Client: How does a nanobody grip a surface where greasy side chains lie among charged and polar ones? My target is a VapC toxin family PIN domain ribonuclease from unclassified Acidobacteriota.

Target: MTTAVDSMVLIDLFQQETRWAPRAATAIDHAIRSGRLVACDVVWAEVAGRFGSDDVFAAAMAELSVEFDGIAEAAATRAGRLWRSFRQSGGVRRDRIVPDFLVGAHAVERADALLTRDRGFYRRYFKGLQIIEP

Starting nanobody: QVQLQESGGGLVQAGDSLRLSCTTSGSTFNILNLGWFRQAPGEEREFGASITLLGRTNYADSVKGRFTISRDNAKNTVYLQMNSLKAEDTAVYYCAASQSRGPRDASDYQYWGQGTQVTVSS

The predicted pose of the binder on its target:
């Protein structure tokens, strides 16, 4: 089984956030035992930007067995299509919406499930995508 | 910088229990492992127990079944519950933190507390 993970789940774990880190740890451990844990370009960049050096970031991702898995043309096009539909329906979440569409589209194309705290967005726009909540 | 402060050491009788605490402060974002080491007089620092970011635990054979490492993220604290203490457990106990995948070697830990004395009388 291949599980894609979003940035907030990883960040909750790395910052040892009181409420969410234990739940993220359990979900990530289960994903690793069930197969592969992957992160797309968007997630990789957002998490990497939270670290003070690339070496420490690389060690942290390796400790969690998170593999980089790039966004391909099909996923990018799907994200663009969803963005078009979102704009045409009068959607208002503009500051994060294209990154979130890319994360969801990558998961649909490259994974069996997406591990995220934001189940509402992904269930609404990515029907049939299995959502794993921490 | 990560600061570690141990507490809870003391003098106890063989067979007793004791719980050590280690509070962490500073920049903990990149800490992947927390551990407890101990050092008896004239000996090298010895691995006791560790806990990973995912909550997986490891123990030295000499303490397995008697010691339990745990953490409480709300309190930024890692604990060592020591049961069935023996005279051989007498040592200074050190809390340590690692930014890398640390097996059981002290050299894999970059941050150390000052230590707390545990003395077990027979």
């Amino acid at each position: 089984m291949t599980t894609a993970v979003d940035s907030m789940v990883l960040i909750d774990l790395f910052q040892q956030e009181t409420r969410w880190a234990p739940r993220a740890a359990t979900a990530i451990d289960h994903a690793i035992r069930s197969g592969r844990l992957v992160a797309c370009d968007v997630v990789w960049a957002e998490v990497a930007g939270r670290f003070g050096s690339d070496d420490v970031f690389a060690a942290a991702m390796a400790e969690l067995s998170v593999e980089f898995d790039g966004i391909a043309e099909a996923a990018a096009t799907r994200a663009g299509r969803l963005w078009r539909s979102f704009r045409q329906s009068g959607g208002v979440r503009r500051d994060r919406i294209v990154p979130d569409f890319l994360v969801g589209a990558h998961a649909v194309e490259r994974a069996d499930a997406l591990l995220t705290r934001d189940r509402g967005f992904y269930r609404r726009y990515f029907k049939g995508l299995q959502i794993i909540e921490p | 910088q990560v600061q570690l402060q141990e507490s809870g050491g003391g003098l106890v009788q063989a067979g007793d229990s004791l719980r050590l605490s280690c509070t962490t402060s500073g920049s903990t974002f990149n800490i992947l492992n927390l551990g407890w080491f101990r050092q008896a007089p004239g000996e090298e620092r010895e691995f006791g127990a560790s806990i990973t970011l995912l909550g997986r635990t490891n123990y030295a054979d000499s303490v397995k079944g008697r010691f339990t490492i745990s953490r409480d993220n709300a309190k930024n604290t890692v604990y060592l519950q020591m049961n069935s203490l023996k005279a051989e457990d007498t040592a200074v106990y050190y809390c340590a933190a690692s930014q890398s995948r640390g097996p059981r070697d002290a050299s894999d830990y970059q941050y150390w507390g000052q230590g707390t004395q545990v003395t077990v009388s027979s």

Consultant: It has to cover the nonpolar parts of this largely helical site without stranding polar groups away from water. All structures and outcomes here are computed from models, not measured. Numbering runs sequentially along each chain, with no antibody scheme, and each design is compared with the parent, the best so far.

Client: What does Phe29 to Asn do in CDR1?

Consultant: The modelled interface deteriorates, so the parent stays. Phe29 lies against the target's Phe14, Gln15, Arg50 and Phe51. Asn only grazes Phe14, Gln15 and Arg50 and loses Phe51, probably because a small amide cannot replace the ring's broad nonpolar face.

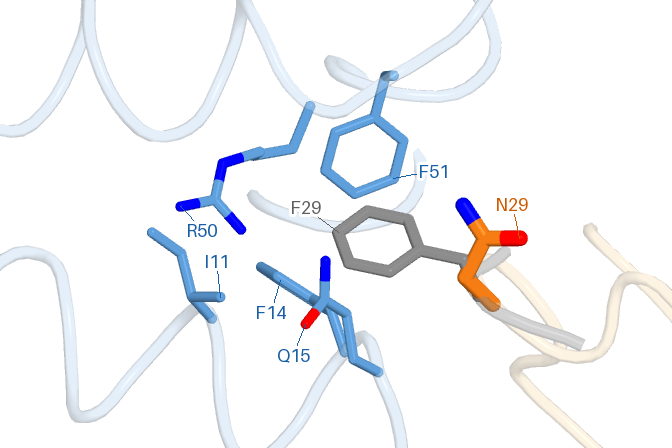
Phe29 to Asn, with the old side chain gray, the new one orange and target residues, including Phe14, Arg50 and Phe51, blue. Only one of the repeated predictions is pictured each time, with dashes for its possible hydrogen bonds; only those that persist from model to model count as bonds in the text.

Client: And Thr52 to Ser in CDR2?

Consultant: That is a predicted gain, and it becomes the parent. Either residue just brushes the target's Glu63, so the contacts do not explain it.

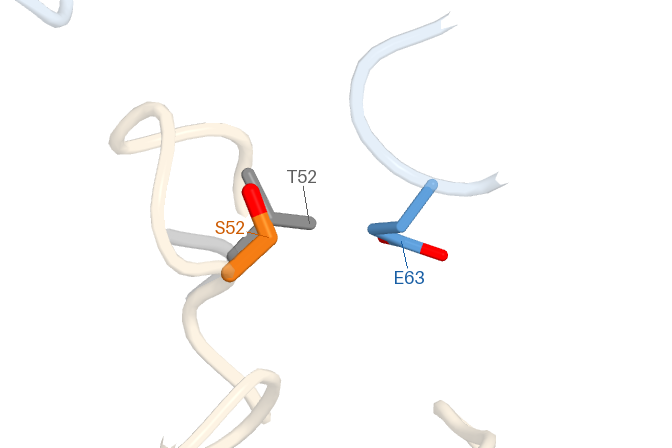
Thr52 to Ser, beside target Glu63.

Client: What about Asn30 to Gly with Leu53 to Ile?

Consultant: The modelled interaction gets much stronger, and both mutations carry forward. Gly30 keeps the backbone hydrogen bond to target Phe14 but gives up Asn's contact with Phe51. Ile53, like Leu, rests against target Leu13 and Phe14.

Elsewhere, the binder's Leu32 gains contact with Ala59, its Gln99 meets Val56, and its Arg101 hydrogen-bonds to the backbone of Ala62. The loops may settle more snugly, though neither mutation can be credited alone.

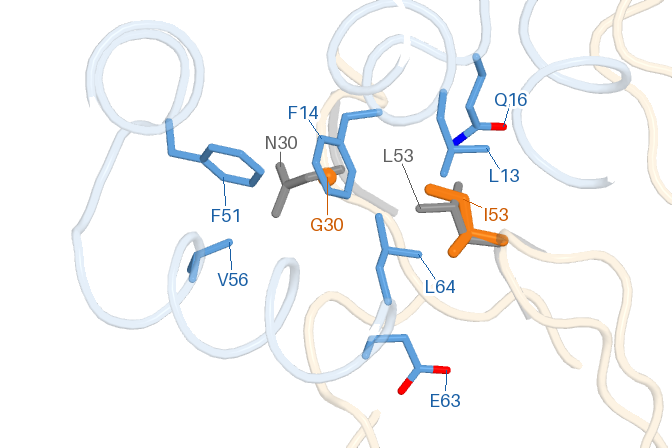
Asn30 to Gly and Leu53 to Ile, with target residues including Leu13, Phe14 and Phe51.

Client: How about Leu54 to Phe together with Arg101 to Trp in CDR3?

Consultant: The pair is predicted to destabilize the complex greatly and is dropped. Phe54 keeps Leu's target partners, Ala25, Ile28 and Leu64, and adds Asp29 and Ile32. Trp101 still touches target Glu63, but Arg's salt bridge to it disappears, along with the Ala59 contact and the hydrogen bond to Ala62.

CDR1 gains contacts with target Ile11 and Gln15, while binder Leu32 loses Glu63. The lost charge pairing is a plausible cause, but the ring at 54 may contribute.

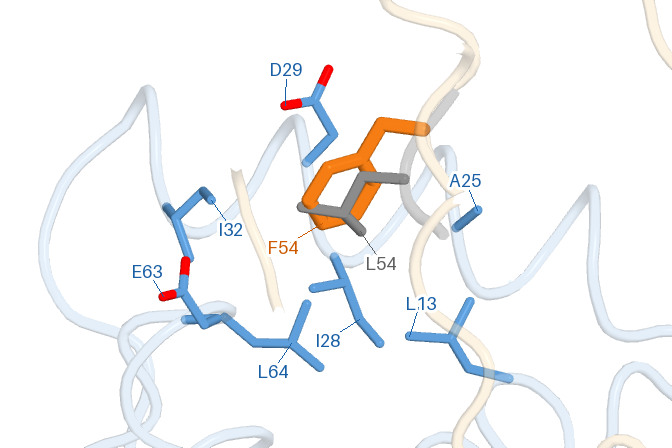
Leu54 to Phe, with target residues including Ala25, Ile28, Ile32 and Leu64.

Client: What happens with Gln99 to Tyr in CDR3?

Consultant: It scores far below the parent. Gln99 leans on target Val56, whereas the Tyr design has no reliable placement on the target. A rigid ring may not fit where a flexible chain does.

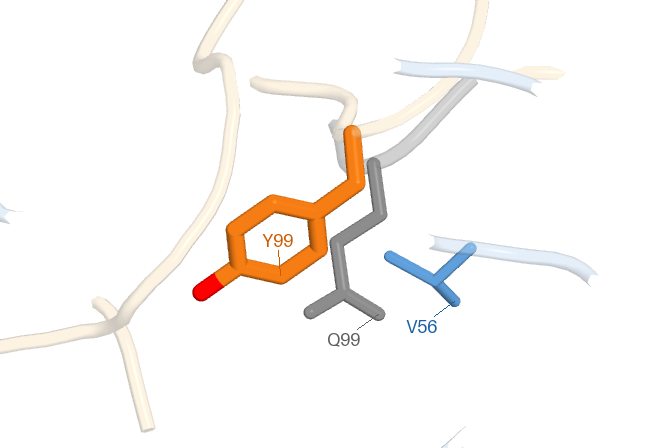
Gln99 to Tyr, near target Val56.

Client: And Gly30 to Arg?

Consultant: A large predicted loss, with no trustworthy model of the complex. Gly30 bonds to target Phe14 through its backbone, as Asn did, so this close approach may leave too little room for a long, charged side chain.

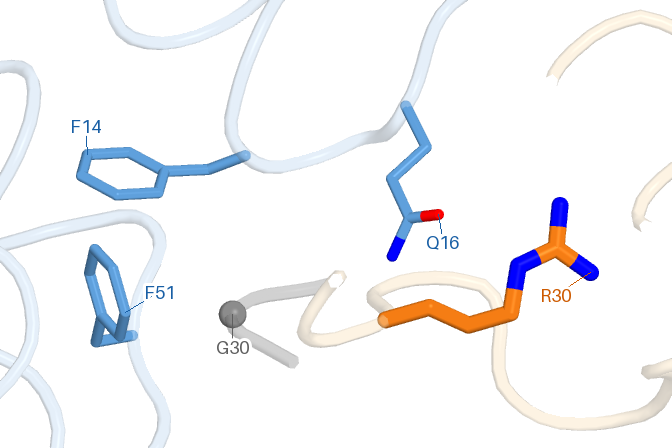
Gly30 to Arg, laid onto the parent's pose near target Phe14, Gln16 and Phe51.

Client: What of Leu32 to Tyr in CDR1, plus Leu54 to Asp?

Consultant: The modelled interface deteriorates badly, and the binding position becomes uncertain. In the parent, Leu32 covers target Ala59, Ala60 and Glu63, while Leu54 sits on a nonpolar patch. Tyr could crowd the helix and Asp could bury a charge, but this design cannot separate the two effects.

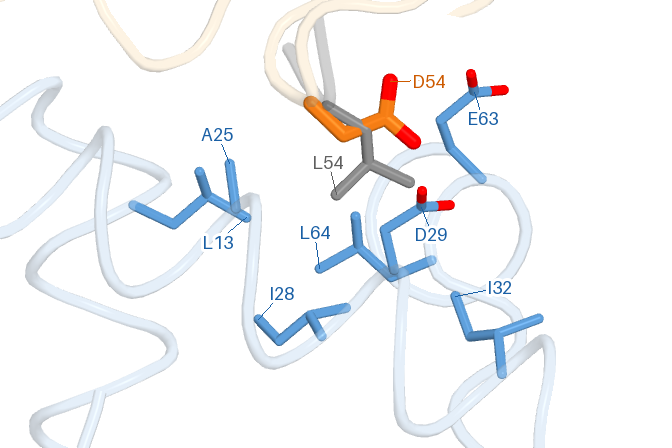
Leu54 to Asp, laid onto the parent's pose near target Ala25, Ile28 and Leu64.

Client: Suppose we reverse a mutation, Ser52 to Thr?

Consultant: It scores about level with the parent, so Ser stays. Both make only glancing contact with target Glu63. Ser's earlier advantage does not reappear alongside Gly30 and Ile53, which argues against a firm preference.

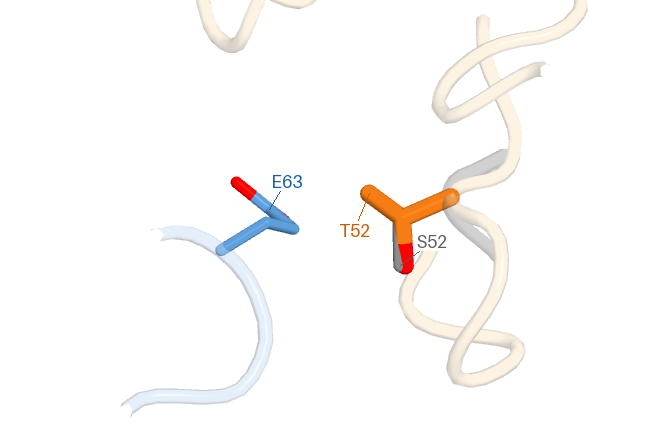
Ser52 to Thr, beside target Glu63.

Client: And Leu54 to Glu?

Consultant: The modelled interaction gets far weaker, and no convincing pose emerges. Leu54 nestles among target Ala25, Ile28 and Leu64, which offer a carboxylate nothing in return for shedding water. The nearby target Asp29 may also repel it. This single mutation suggests that Asp54 could have been harmful by itself too.

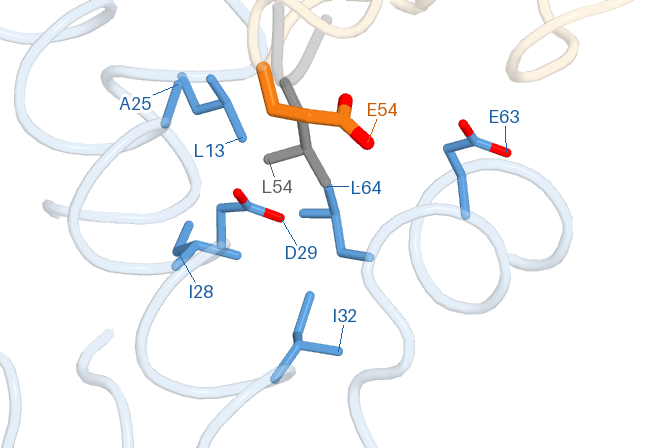
Leu54 to Glu, laid onto the parent's pose near target Ile28, Asp29 and Leu64.

Client: What does Thr28 to Leu do in CDR1?

Consultant: The modelled interface improves, making this the new parent. Leu28 keeps Thr's backbone hydrogen bond to target Gln16 and also lies against that residue. The binder's Ile31 gains a backbone hydrogen bond to Gln16, and its Ile53 now touches it as well. Leu may help enclose the glutamine while its polar groups stay paired.

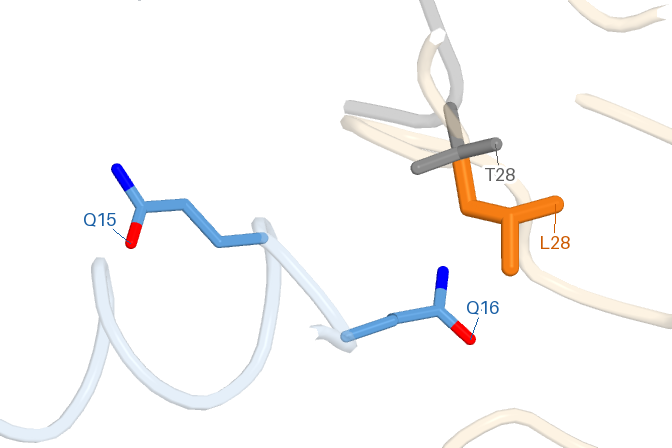
Thr28 to Leu, with target Gln15 and Gln16.

Client: How does Asn58 to Tyr in CDR2 fare with Gln99 to Tyr?

Consultant: The design falls far below the parent in the predictions. Asn58 has no lasting target contact, Gln99 touches target Val56, and the variant cannot be placed with confidence. Tyr99 alone already brought a large loss, so this says little about position 58.

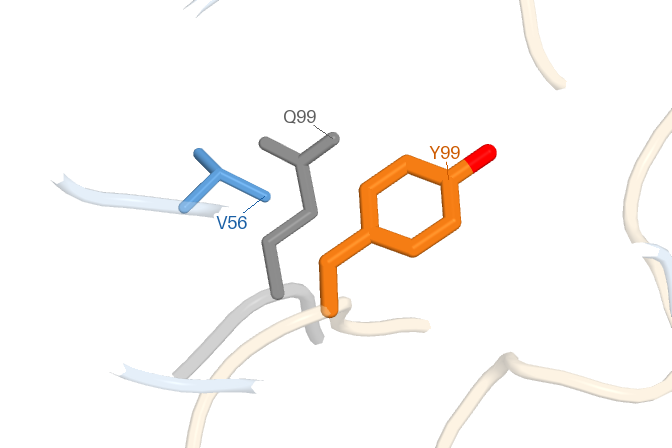
Gln99 to Tyr, laid onto the parent's pose near target Val56.

Client: And Ser52 to Lys with Arg101 to Tyr?

Consultant: Together they bring a large predicted loss. Lys52 loses Ser's light touch on target Glu63 and forms no steady salt bridge. Tyr101 meets target Glu63 and Leu64, and binder Leu54 gains Leu13, but Arg's salt bridge and hydrogen bond are gone. As with Trp, an aromatic ring seems a poor substitute, although neither replacement of Arg101 appears alone.

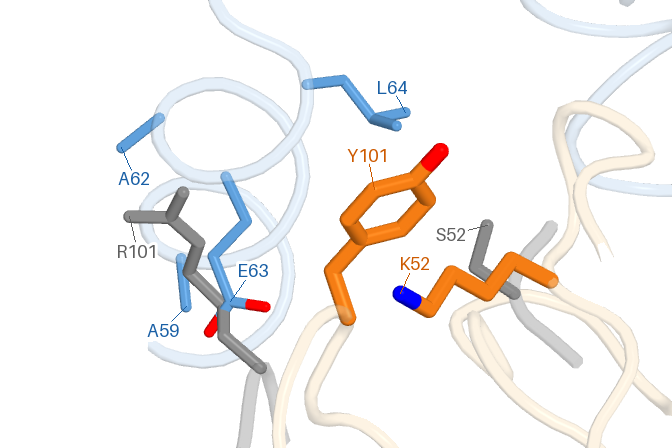
Ser52 to Lys and Arg101 to Tyr, with target Ala59, Ala62, Glu63 and Leu64.

Client: What about Gln99 to Tyr by itself, on the parent carrying Leu28?

Consultant: It is again predicted to destabilize the complex severely. No dependable pose replaces the one with Gln99 against target Val56, so Leu28 does not make up for it.

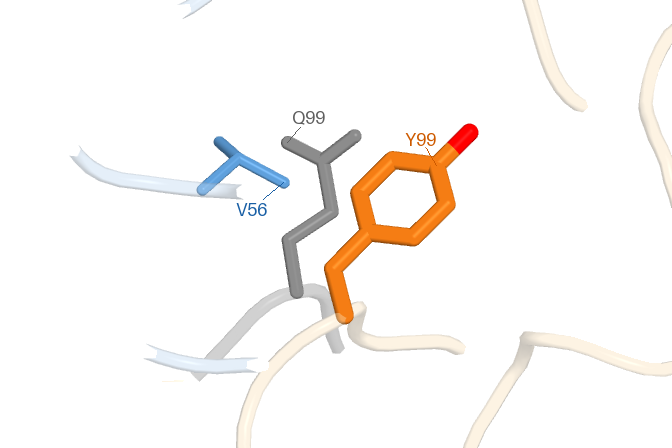
Gln99 to Tyr, laid onto the Leu28 parent's pose beside target Val56.

Client: And Gly55 to Asn in CDR2?

Consultant: The modelled interaction is essentially unchanged, and Gly stays. Gly55 has no steady partner and Asn merely skims target Ala25, as might be expected at the interface's rim.

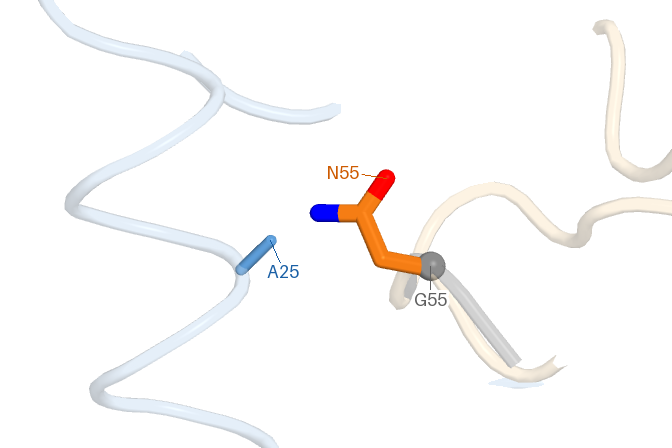
Gly55 to Asn, near target Ala25.

Client: What does Ile53 to Arg do?

Consultant: The modelled interface deteriorates sharply, leaving no credible pose. Ile53 fits against target Leu13, Phe14 and Gln16. Arg would probably force a bulky charge into a mostly nonpolar spot that accepts Leu or Ile.

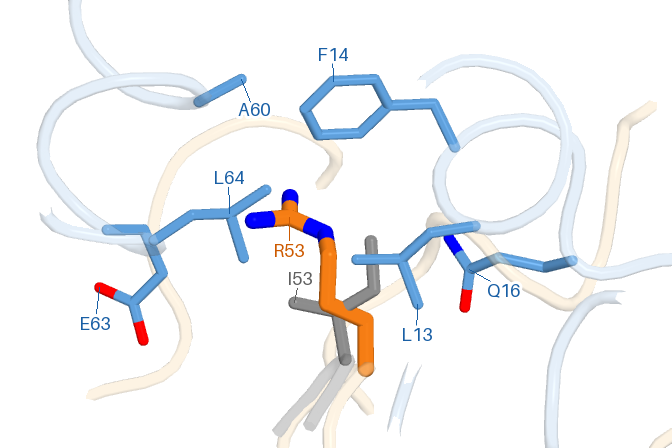
Ile53 to Arg, laid onto the parent's pose near target Leu13, Phe14 and Gln16.

Client: Which design is best overall?

Consultant: The one combining Thr28 to Leu, Asn30 to Gly, Thr52 to Ser and Leu53 to Ile. It scores far above the start, with a confidently predicted interface.

Final nanobody: QVQLQESGGGLVQAGDSLRLSCTTSGSLFGILNLGWFRQAPGEEREFGASISILGRTNYADSVKGRFTISRDNAKNTVYLQMNSLKAEDTAVYYCAASQSRGPRDASDYQYWGQGTQVTVSS

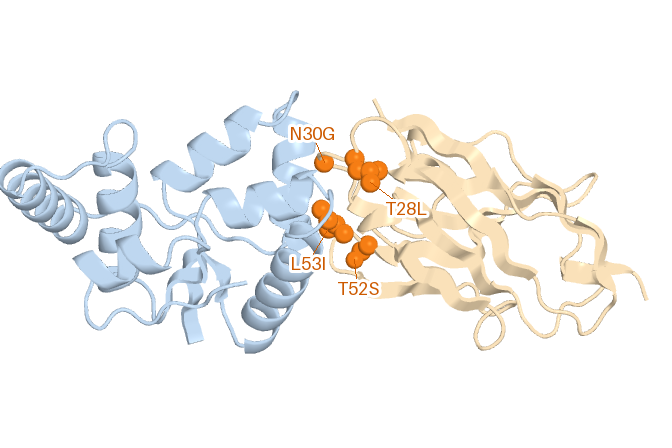
The final complex, with the target pale blue, the binder pale orange and side chains that differ from the start as orange spheres.

Client: So what does this target want from a binder?

Consultant: The predictions favor nonpolar contacts framed by polar pairings. The binder's Phe29 supplies a ring against target Phe14 and Phe51, Ile53 an aliphatic chain against Leu13 and Phe14, and Leu54 another against Ala25, Ile28 and Leu64. Binder Leu32 covers Ala59 and Ala60, and Leu28 lies along Gln16. A compact residue at 30 seems to suit the backbone bond to Phe14.

The models also support keeping Gln99 by target Val56 and Arg101 paired with Glu63. Binder Arg56 pairs with Asp29, though close to the like-charged Arg33, and framework Arg71 hydrogen-bonds to Gln16, but neither is varied here. Position 52 accepts Ser or Thr, and 55 accepts Gly or Asn.

The predictions disfavor Asn at 29, Arg at 30 or 53, an acid at 54, Tyr at 99 and, less certainly, an aromatic ring in place of Arg101.